# Fitting a minibinder to EthD, swap by swap

Let's begin with a methionine. It sits on a loop of our target, the ethyl tert-butyl ether degradation protein EthD from Actinomycetes, and offers a flexible, greasy handle to our 65-residue helical minibinder. Nothing here is measured: every structure and binding effect is a computational prediction.

Our target: MILKPVGIYREMYRDKHGELPSLADSVTQQMLPDHAEIIGYLNNAPAGFDVMESVKHLFEEDRWIPGGSSLNSDGVWVWRQDSIEYLADQPLEIPADFVNHVRANDYTPPAVDEGDTFYDALLHYF

Our starting binder: QSEDLLRRIMDKIVEIFKESGNPEDYELQFRSQTEFIKRRVEDDKIAKELVEEFRERLEEAKEEQ

This is the structural model for those sequences.
């Protein structure tokens, strides 16, 4: 099983995941018309794994995000807890197939079978 | 197999905490991981062994900071 990343950027990691997009290169001109609903989807997804690490904010000095490296998923896509903050606070490119997926689910994250293969796929994004 | 998965999760968490963990967060992580292990492991003896192993590895990581 492979989960697709949304809002996960290479700046969030030190020596791995160089294939991920850069947050700096993902800045765009406008938020989508349904931005608030998409953020709601990201906040309401029921599955994931909590990591009790406070992570430093990528560009705000002396700011820490509690549990920022925690992973969230709807069984197809994966994002971090700090991903939600960055996506909420500024216009960032969001993969079109993620947007289409969220709209097709009527902004309601589906239930996830949290078996071993699911958690093994989550481990890739630690 | 759940036990192998739990050890691989344990490896990743220890790695994160050695690199960037705040000593104040260790107790919260231990509690969270303990609950996760107990939900997934029905055998109480095996669950207790995994929890104790995790405690030891987190304490070692804390001391190395």
């Amino acid at each position: 099983m492979i989960l697709k990343p949304v809002g996960i950027y290479r700046e969030m990691y030190r020596d791995k995941h160089g294939e991920l997009p850069s947050l700096a290169d993902s800045v765009t001109q406008q938020m989508l018309p349904d931005h608030a609903e998409i953020i709601g989807y990201l906040n309401n997804a029921p599955a994931g794994f909590d990591v009790m690490e406070s992570v430093k904010h990528l560009f705000e000095e002396d700011r820490w995000i509690p549990g920022g490296s925690s992973l969230n998923s709807d069984g197809v896509w994966v994002w971090r807890q700090d991903s939600i903050e960055y996506l909420a606070d500024q216009p960032l490119e969001i993969p079109a197939d993620f947007v289409n997926h969220v709209r097709a689910n009527d902004y309601t994250p589906p239930a996830v079978d949290e078996g071993d293969t699911f958690y093994d796929a989550l481990l890739h994004y630690f | 197999q759940s036990e192998d998965l739990l050890r691989r999760i344990m490896d990743k968490i220890v790695e994160i905490f050695k690199e960037s963990g705040n000593p104040e967060d260790y107790e919260l992580q231990f509690r969270s991981q303990t609950e996760f292990i107990k939900r997934r492991v029905e055998d109480d003896k095996i669950a207790k062994e995994l929890v104790e192993e995790f405690r030891e590895r987190l304490e070692e990581a804390k001391e190395e900071q």

The binder's second helix surrounds that methionine, target Met52, while its first helix runs past target Phe49, Tyr119, Leu123 and Phe126. Each mutant is built from, and compared with, the best design so far, which I'll call the incumbent.

## 1. Arg8Thr, Asp25Ala, Leu28Trp

The Arg8Thr, Asp25Ala, Leu28Trp mutant is predicted to bind far more weakly than the incumbent. Binder Arg8 had a salt bridge to target Asp120, and the other two residues rested against target Met52. The mutant has no reliable placement, so we can't apportion blame.

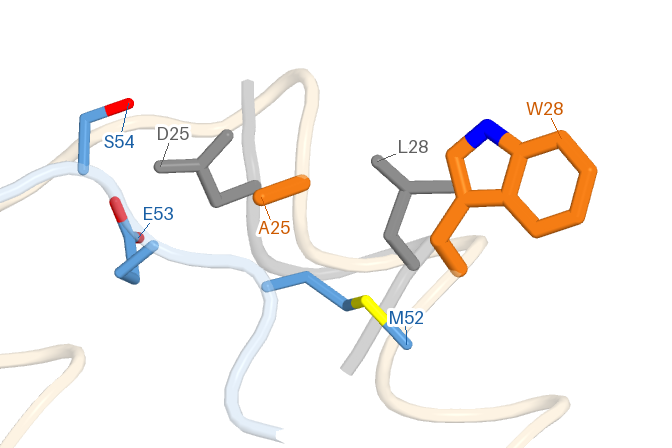
Asp25Ala and Leu28Trp, old side chains gray and new ones orange, beside target Met52, Glu53 and Ser54 in blue. The close-ups each come from a single predicted structure, whose polar contacts are dashed; the description keeps to bonds found in a majority of the models.

## 2. Phe17His

We make one swap, Phe17His, and the predicted outcome is an improvement. On helix 1, phenylalanine only grazed target residues 51 to 53; histidine settles against Glu53, perhaps because a polar ring suits that acidic neighbor. Binder Asp25 and Gln29 also gain hydrogen bonds to the target backbone. This becomes the incumbent.

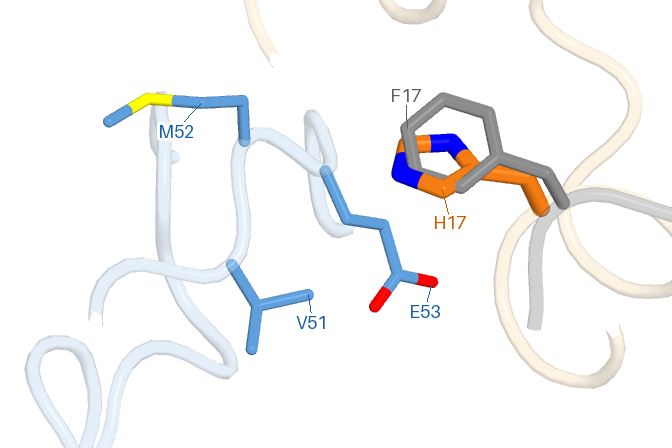
Phe17His beside target Val51, Met52 and Glu53.

## 3. Asn22Gln, Ser32Asn, Val51Ile

Binding-wise, the Asn22Gln, Ser32Asn, Val51Ile mutant is predicted to be badly impaired. Binder positions 22 and 51 make no lasting target contact. On helix 2, Asn32 gains a hydrogen bond to the backbone of target Asp50 while binder Gln29 loses its own, so the two may compete.

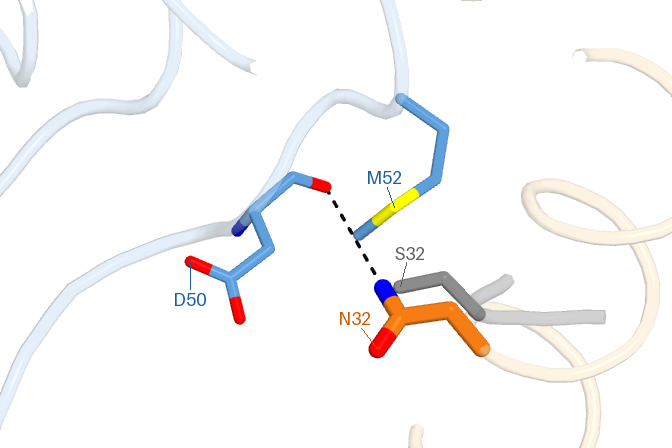
Ser32Asn with target Asp50 and Met52.

## 4. Gln1Met, Ser2Leu, Asn22Gln

With Gln1Met, Ser2Leu and Asn22Gln, predicted binding is much weaker. Binder Ser2 had a backbone hydrogen bond to target Asp116; the other two loop residues only brushed the target. No dependable complex emerges, and the old contacts don't explain so large a drop.

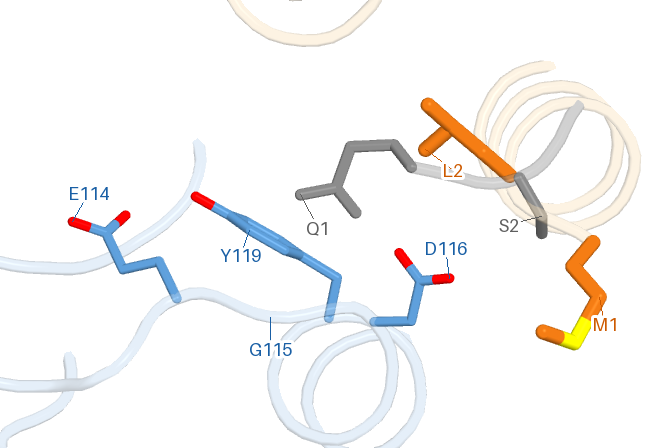
Gln1Met and Ser2Leu, overlaid on the earlier pose, near target Glu114, Asp116 and Tyr119.

## 5. Gln1Met

Now take Gln1Met alone: the computed outcome is essentially no change. Methionine leans on target Tyr119, which glutamine hardly reached, while binder Arg40 stops packing there, possibly an even trade. The incumbent stays.

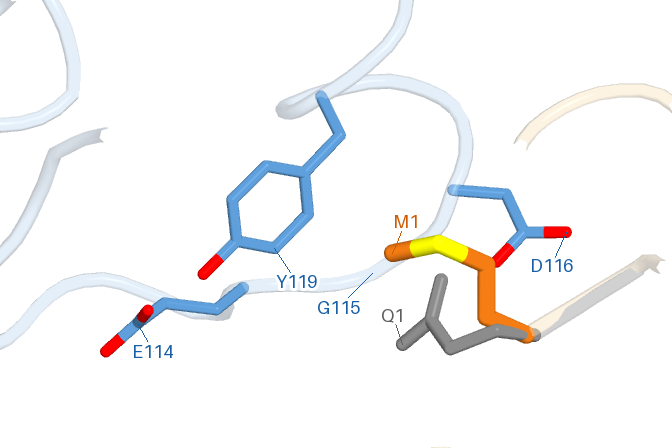
Gln1Met near target Glu114, Asp116 and Tyr119.

## 6. Arg8Trp, Glu19Arg, Arg40Pro

In predicted binding, the Arg8Trp, Glu19Arg, Arg40Pro mutant is severely impaired. The old arginines formed salt bridges with target Asp120 and Glu114, and Glu19 paired with the binder's own Arg14. Proline may also distort helix 2, but without a trustworthy pose that's conjecture.

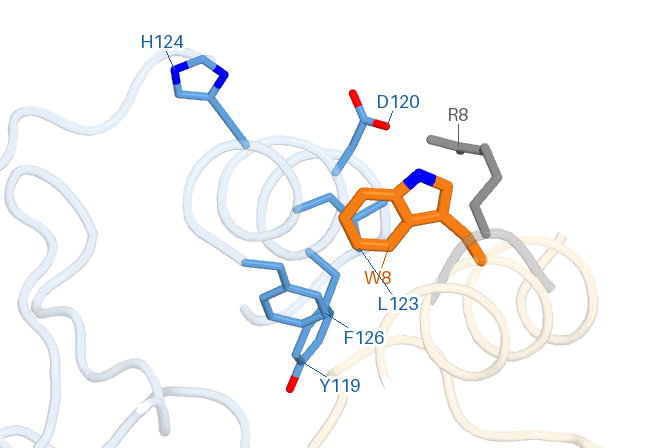
Arg8Trp, overlaid on the earlier pose, near target Asp120 and Leu123.

## 7. Gln1Arg, Glu19Asp, Leu28Pro

The Gln1Arg, Glu19Asp, Leu28Pro mutant is expected to bind on par with the incumbent, which we keep. Binder Arg1 skims target Asp116, and Asp19 loses the internal salt bridge. Proline, usually awkward in helices, still meets target Met52, suggesting that leucine's bulk is dispensable.

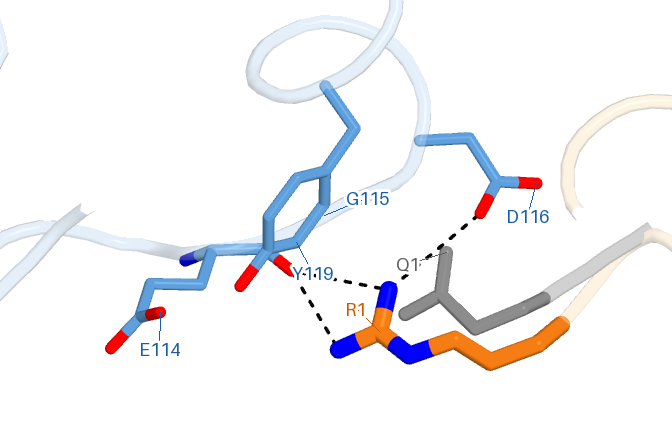
Gln1Arg near target Glu114, Asp116 and Tyr119.

## 8. Asn22Gln, Leu28Ala, Gln33Phe

We introduce Asn22Gln, Leu28Ala and Gln33Phe, and modelled binding improves. On helix 2, Phe33 lies against target Phe49, which glutamine scarcely met, and Ala28 still reaches target Met52. Binder Gln22 stays peripheral, while Ser32 gains a hydrogen bond to target Asp50. The aromatic pairing is an attractive explanation, though these swaps arrive together. All three carry forward.

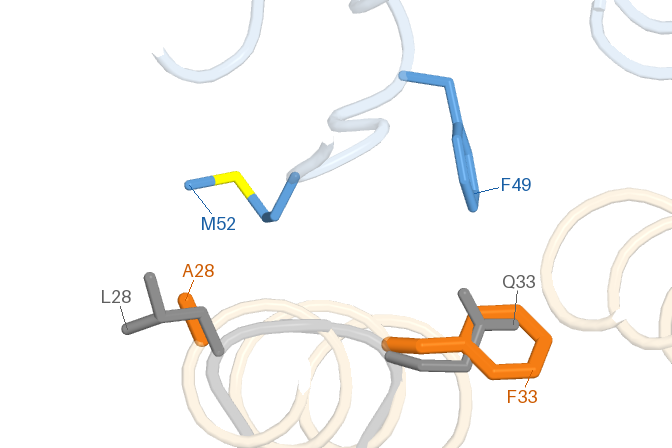
Leu28Ala and Gln33Phe with target Phe49 and Met52.

## 9. Ser2Leu

As for binding, Ser2Leu is predicted to leave it about unchanged. Either side chain just grazes target Asp116, so this terminal position seems to contribute little. We keep serine.

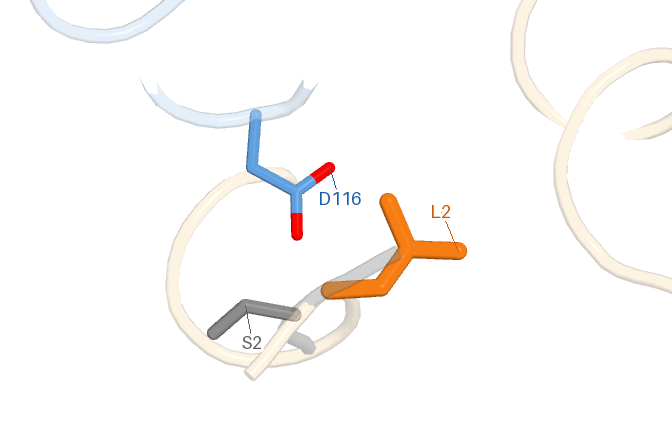
Ser2Leu beside target Asp116.

## 10. Lys12Leu

The Lys12Leu mutant is expected to bind far more weakly. You might welcome removing a positive charge near target Lys16. But this helix 1 lysine also lies across target Leu123 and Phe126, and leucine keeps only Leu123. Binder Arg8 and Ile9 lose packing too. Lysine's reach may outweigh the repulsion.

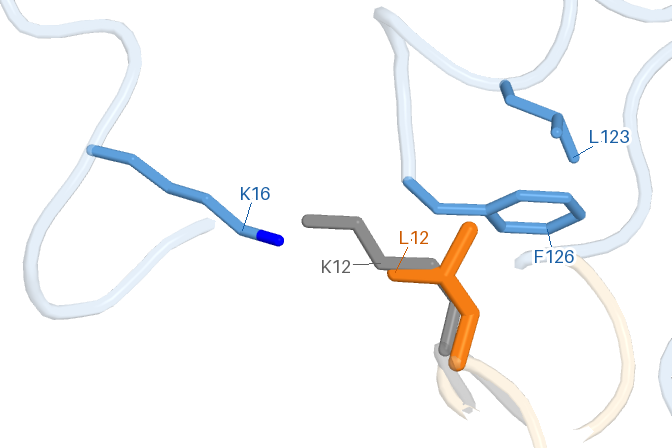
Lys12Leu with target Lys16, Leu123 and Phe126.

## 11. Ile9Asn, Ile16Asn, Ala28Ile

The swaps are Ile9Asn, Ile16Asn and Ala28Ile, and the predicted outcome is a steep decline. Between them, the helix 1 isoleucines covered target Phe49, Val51, Glu53, Leu123 and Phe126; the alanine met target Met52. Polar amides probably suit this largely greasy surface poorly, although we have no credible pose to inspect.

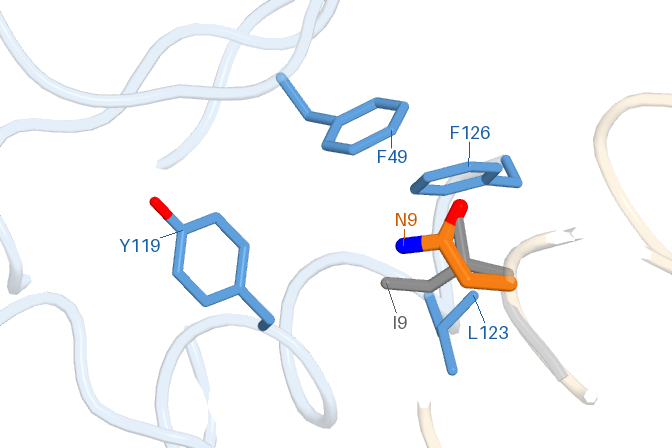
Ile9Asn, overlaid on the earlier pose, near target Phe49, Leu123 and Phe126.

## 12. Asp25Glu

Binding-wise, Asp25Glu is computed to be impaired. On helix 2, glutamate preserves aspartate's hydrogen bonds to target Ser54 but loses the packing there. Binder Ser32 also trades its bond to target Asp50 for contact with Met52. With charge unchanged, extra length is the likely problem.

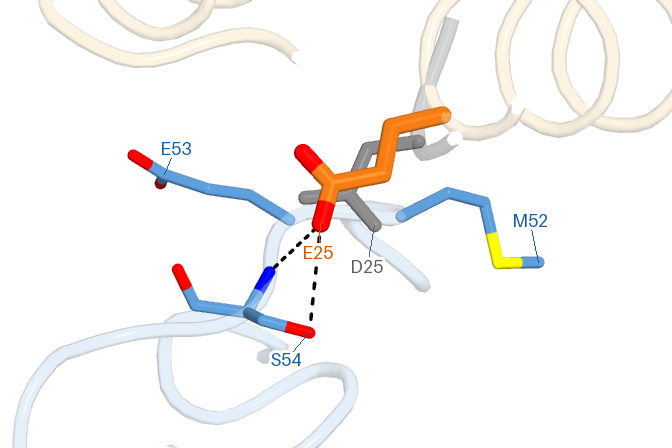
Asp25Glu with target Met52, Glu53 and Ser54.

## 13. Phe33Lys

The Phe33Lys mutant is predicted to bind much more weakly than the incumbent. Lysine still touches target Phe49 and bonds to the backbone of target Asp50, while binder Gln29 loses that bond. A flexible, charged chain appears to be a poor substitute for a ring here.

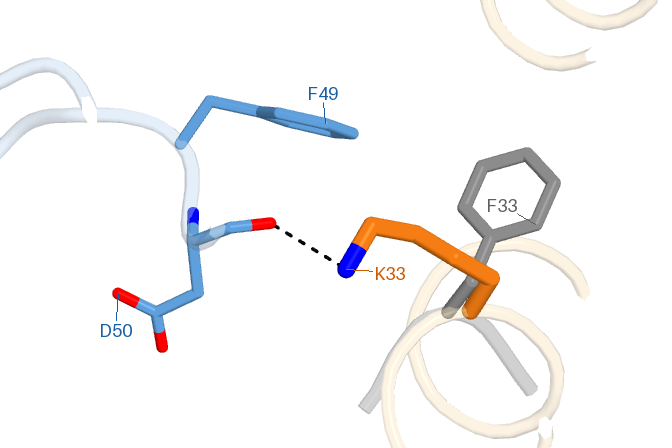
Phe33Lys with target Phe49 and Asp50.

## 14. Gln1Arg, Leu5Glu, Arg8Leu

We apply Gln1Arg, Leu5Glu and Arg8Leu, and predicted binding falls sharply. Binder Arg1 remains marginal. On helix 1, Glu5 gives up leucine's contact with target Tyr119 and brings negative charge near target Asp120, just as Leu8 abandons the salt bridge there. That acidic patch plausibly resists the combination.

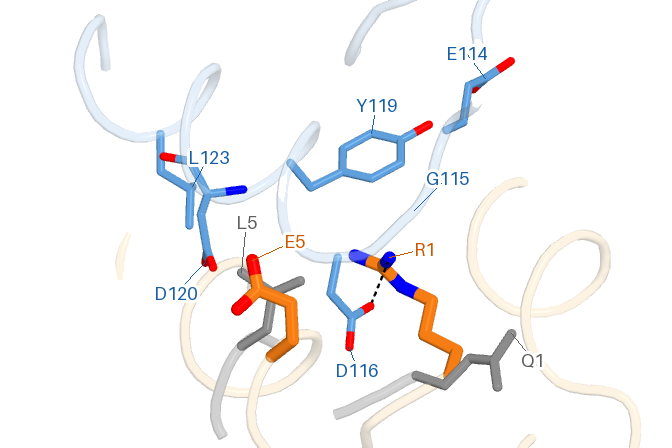
Leu5Glu and Gln1Arg near target Asp116, Tyr119 and Asp120.

## 15. Ser2Tyr, Lys12Met, Phe33Val

In modelled binding, the Ser2Tyr, Lys12Met, Phe33Val mutant is heavily impaired. Yet each position keeps its target partners: tyrosine brushes Asp116, methionine covers Leu123 and Phe126, and valine meets Phe49. Binder Ile16 does lose target Phe126, but the contacts leave this result largely unexplained.

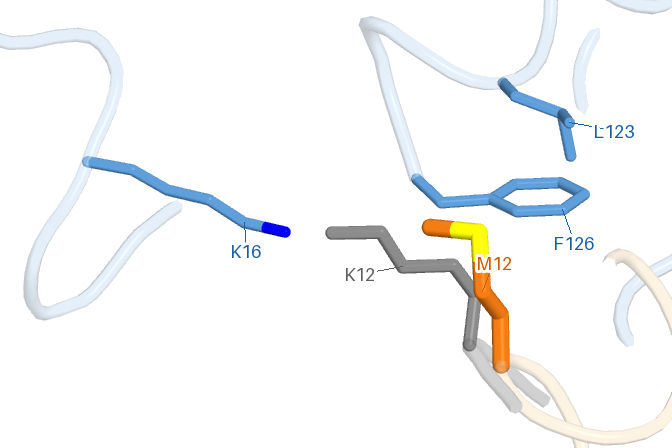
Lys12Met with target Lys16, Leu123 and Phe126.

## 16. Gln1Lys, Ile9Met, Lys12Trp

With Gln1Lys, Ile9Met and Lys12Trp, computed binding is far weaker than the incumbent's. Binder Lys1 finds no stable partner, Met9 exchanges target Phe126 for Tyr119, and Trp12 keeps target Phe126 but loses Leu123. Binder Arg8 and Asp25 also shed packing, so the new shapes may unsettle the wider interface.

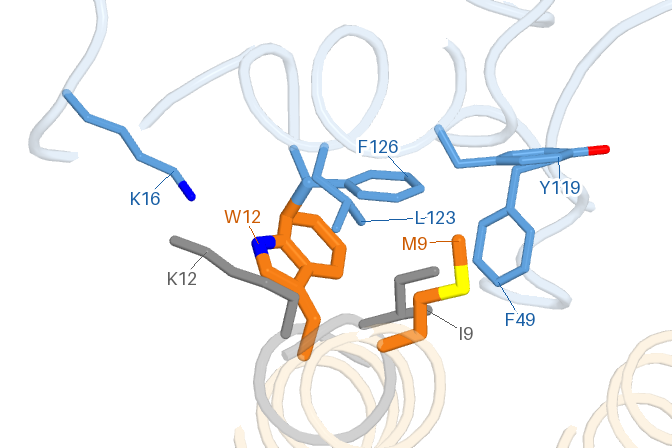
Ile9Met and Lys12Trp near target Phe49, Tyr119, Leu123 and Phe126.

## 17. Ile9Leu, Lys18Arg, Arg40Val

We swap in Ile9Leu, Lys18Arg and Arg40Val, and the predicted outcome is an improvement. Binder Leu9 retains target Phe49 and Leu123 but loses Phe126, position 18 stays off the target, and Val40 surrenders arginine's contacts, including a salt bridge to target Asp116.

Meanwhile, binder Gln1 takes over arginine's hold on target Glu114 and Tyr119, and binder Gln22 settles against target Trp64. Those gains may offset the losses, but no single swap can claim the credit. This becomes the incumbent.

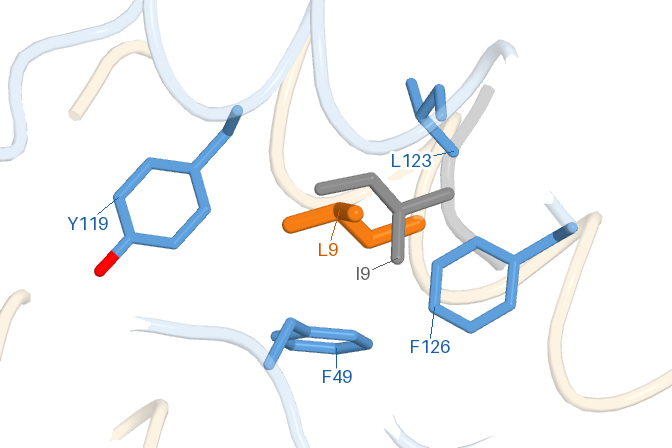
Ile9Leu with target Phe49, Tyr119, Leu123 and Phe126.

## 18. Gln1Met

Binding-wise, Gln1Met on this incumbent is predicted to be about unchanged. Methionine keeps target Tyr119 but loses glutamine's hydrogen bond to the backbone of target Glu114. Binder Leu5 and Arg8 regain some packing, perhaps compensating. Glutamine stays.

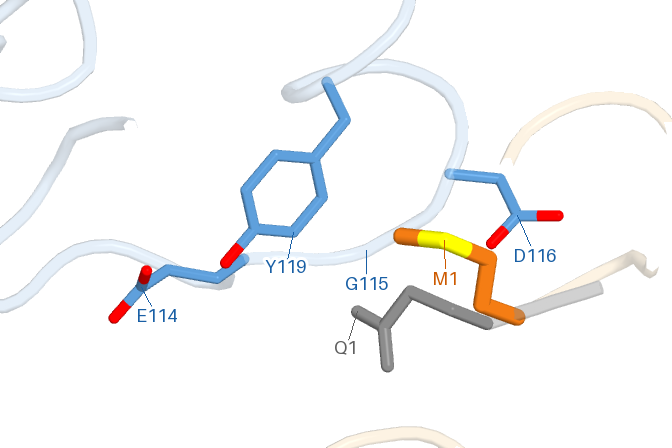
Gln1Met beside target Glu114, Asp116 and Tyr119.

## What this target wants

Our best design is mutant 17, predicted to bind far better than the start, with a confidently modelled interface. It carries Ile9Leu, Phe17His, Lys18Arg, Asn22Gln, Leu28Ala, Gln33Phe and Arg40Val.

Its sequence: QSEDLLRRLMDKIVEIHRESGQPEDYEAQFRSFTEFIKRVVEDDKIAKELVEEFRERLEEAKEEQ

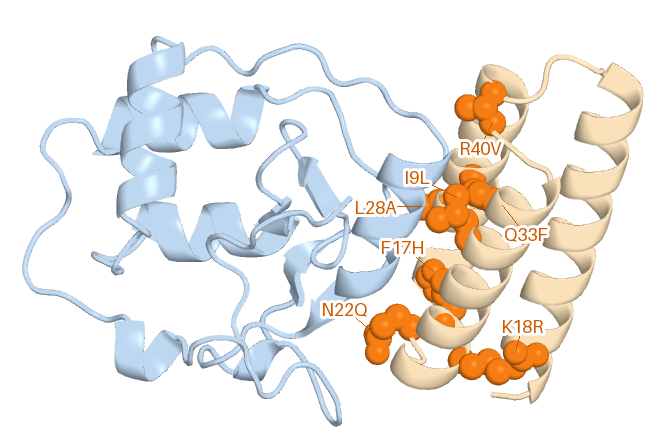
The whole final complex, target pale blue and binder pale orange, with side chains that differ from the start as orange spheres.

So what should you take home? The predictions favor a hydrophobic face, built from binder Leu5, Leu9, Ile13, Ile16, Phe33 and Phe36, over target Phe49, Val51, Tyr119, Leu123 and Phe126. Single swaps support an aromatic ring at binder position 33 and a long lysine at 12. They also favor histidine over phenylalanine at 17, although its direct contact doesn't persist in the final model.

Around target Met52, the favored arrangement is binder Asp25, Ala28, Gln29 and Ser32, with the short acid bonding to target Ser54 and the glutamine to the target backbone. Binder Arg8 keeps its salt bridge to target Asp120, though it is never swapped alone. Binder positions 1 and 2 look more forgiving, and 40 needn't be arginine.

The predictions argue against lengthening binder Asp25, putting lysine at 33, or trading Lys12 for leucine merely to remove a like charge. More tentatively, because those swaps come in groups, they discourage polar side chains at binder positions 5, 9 and 16.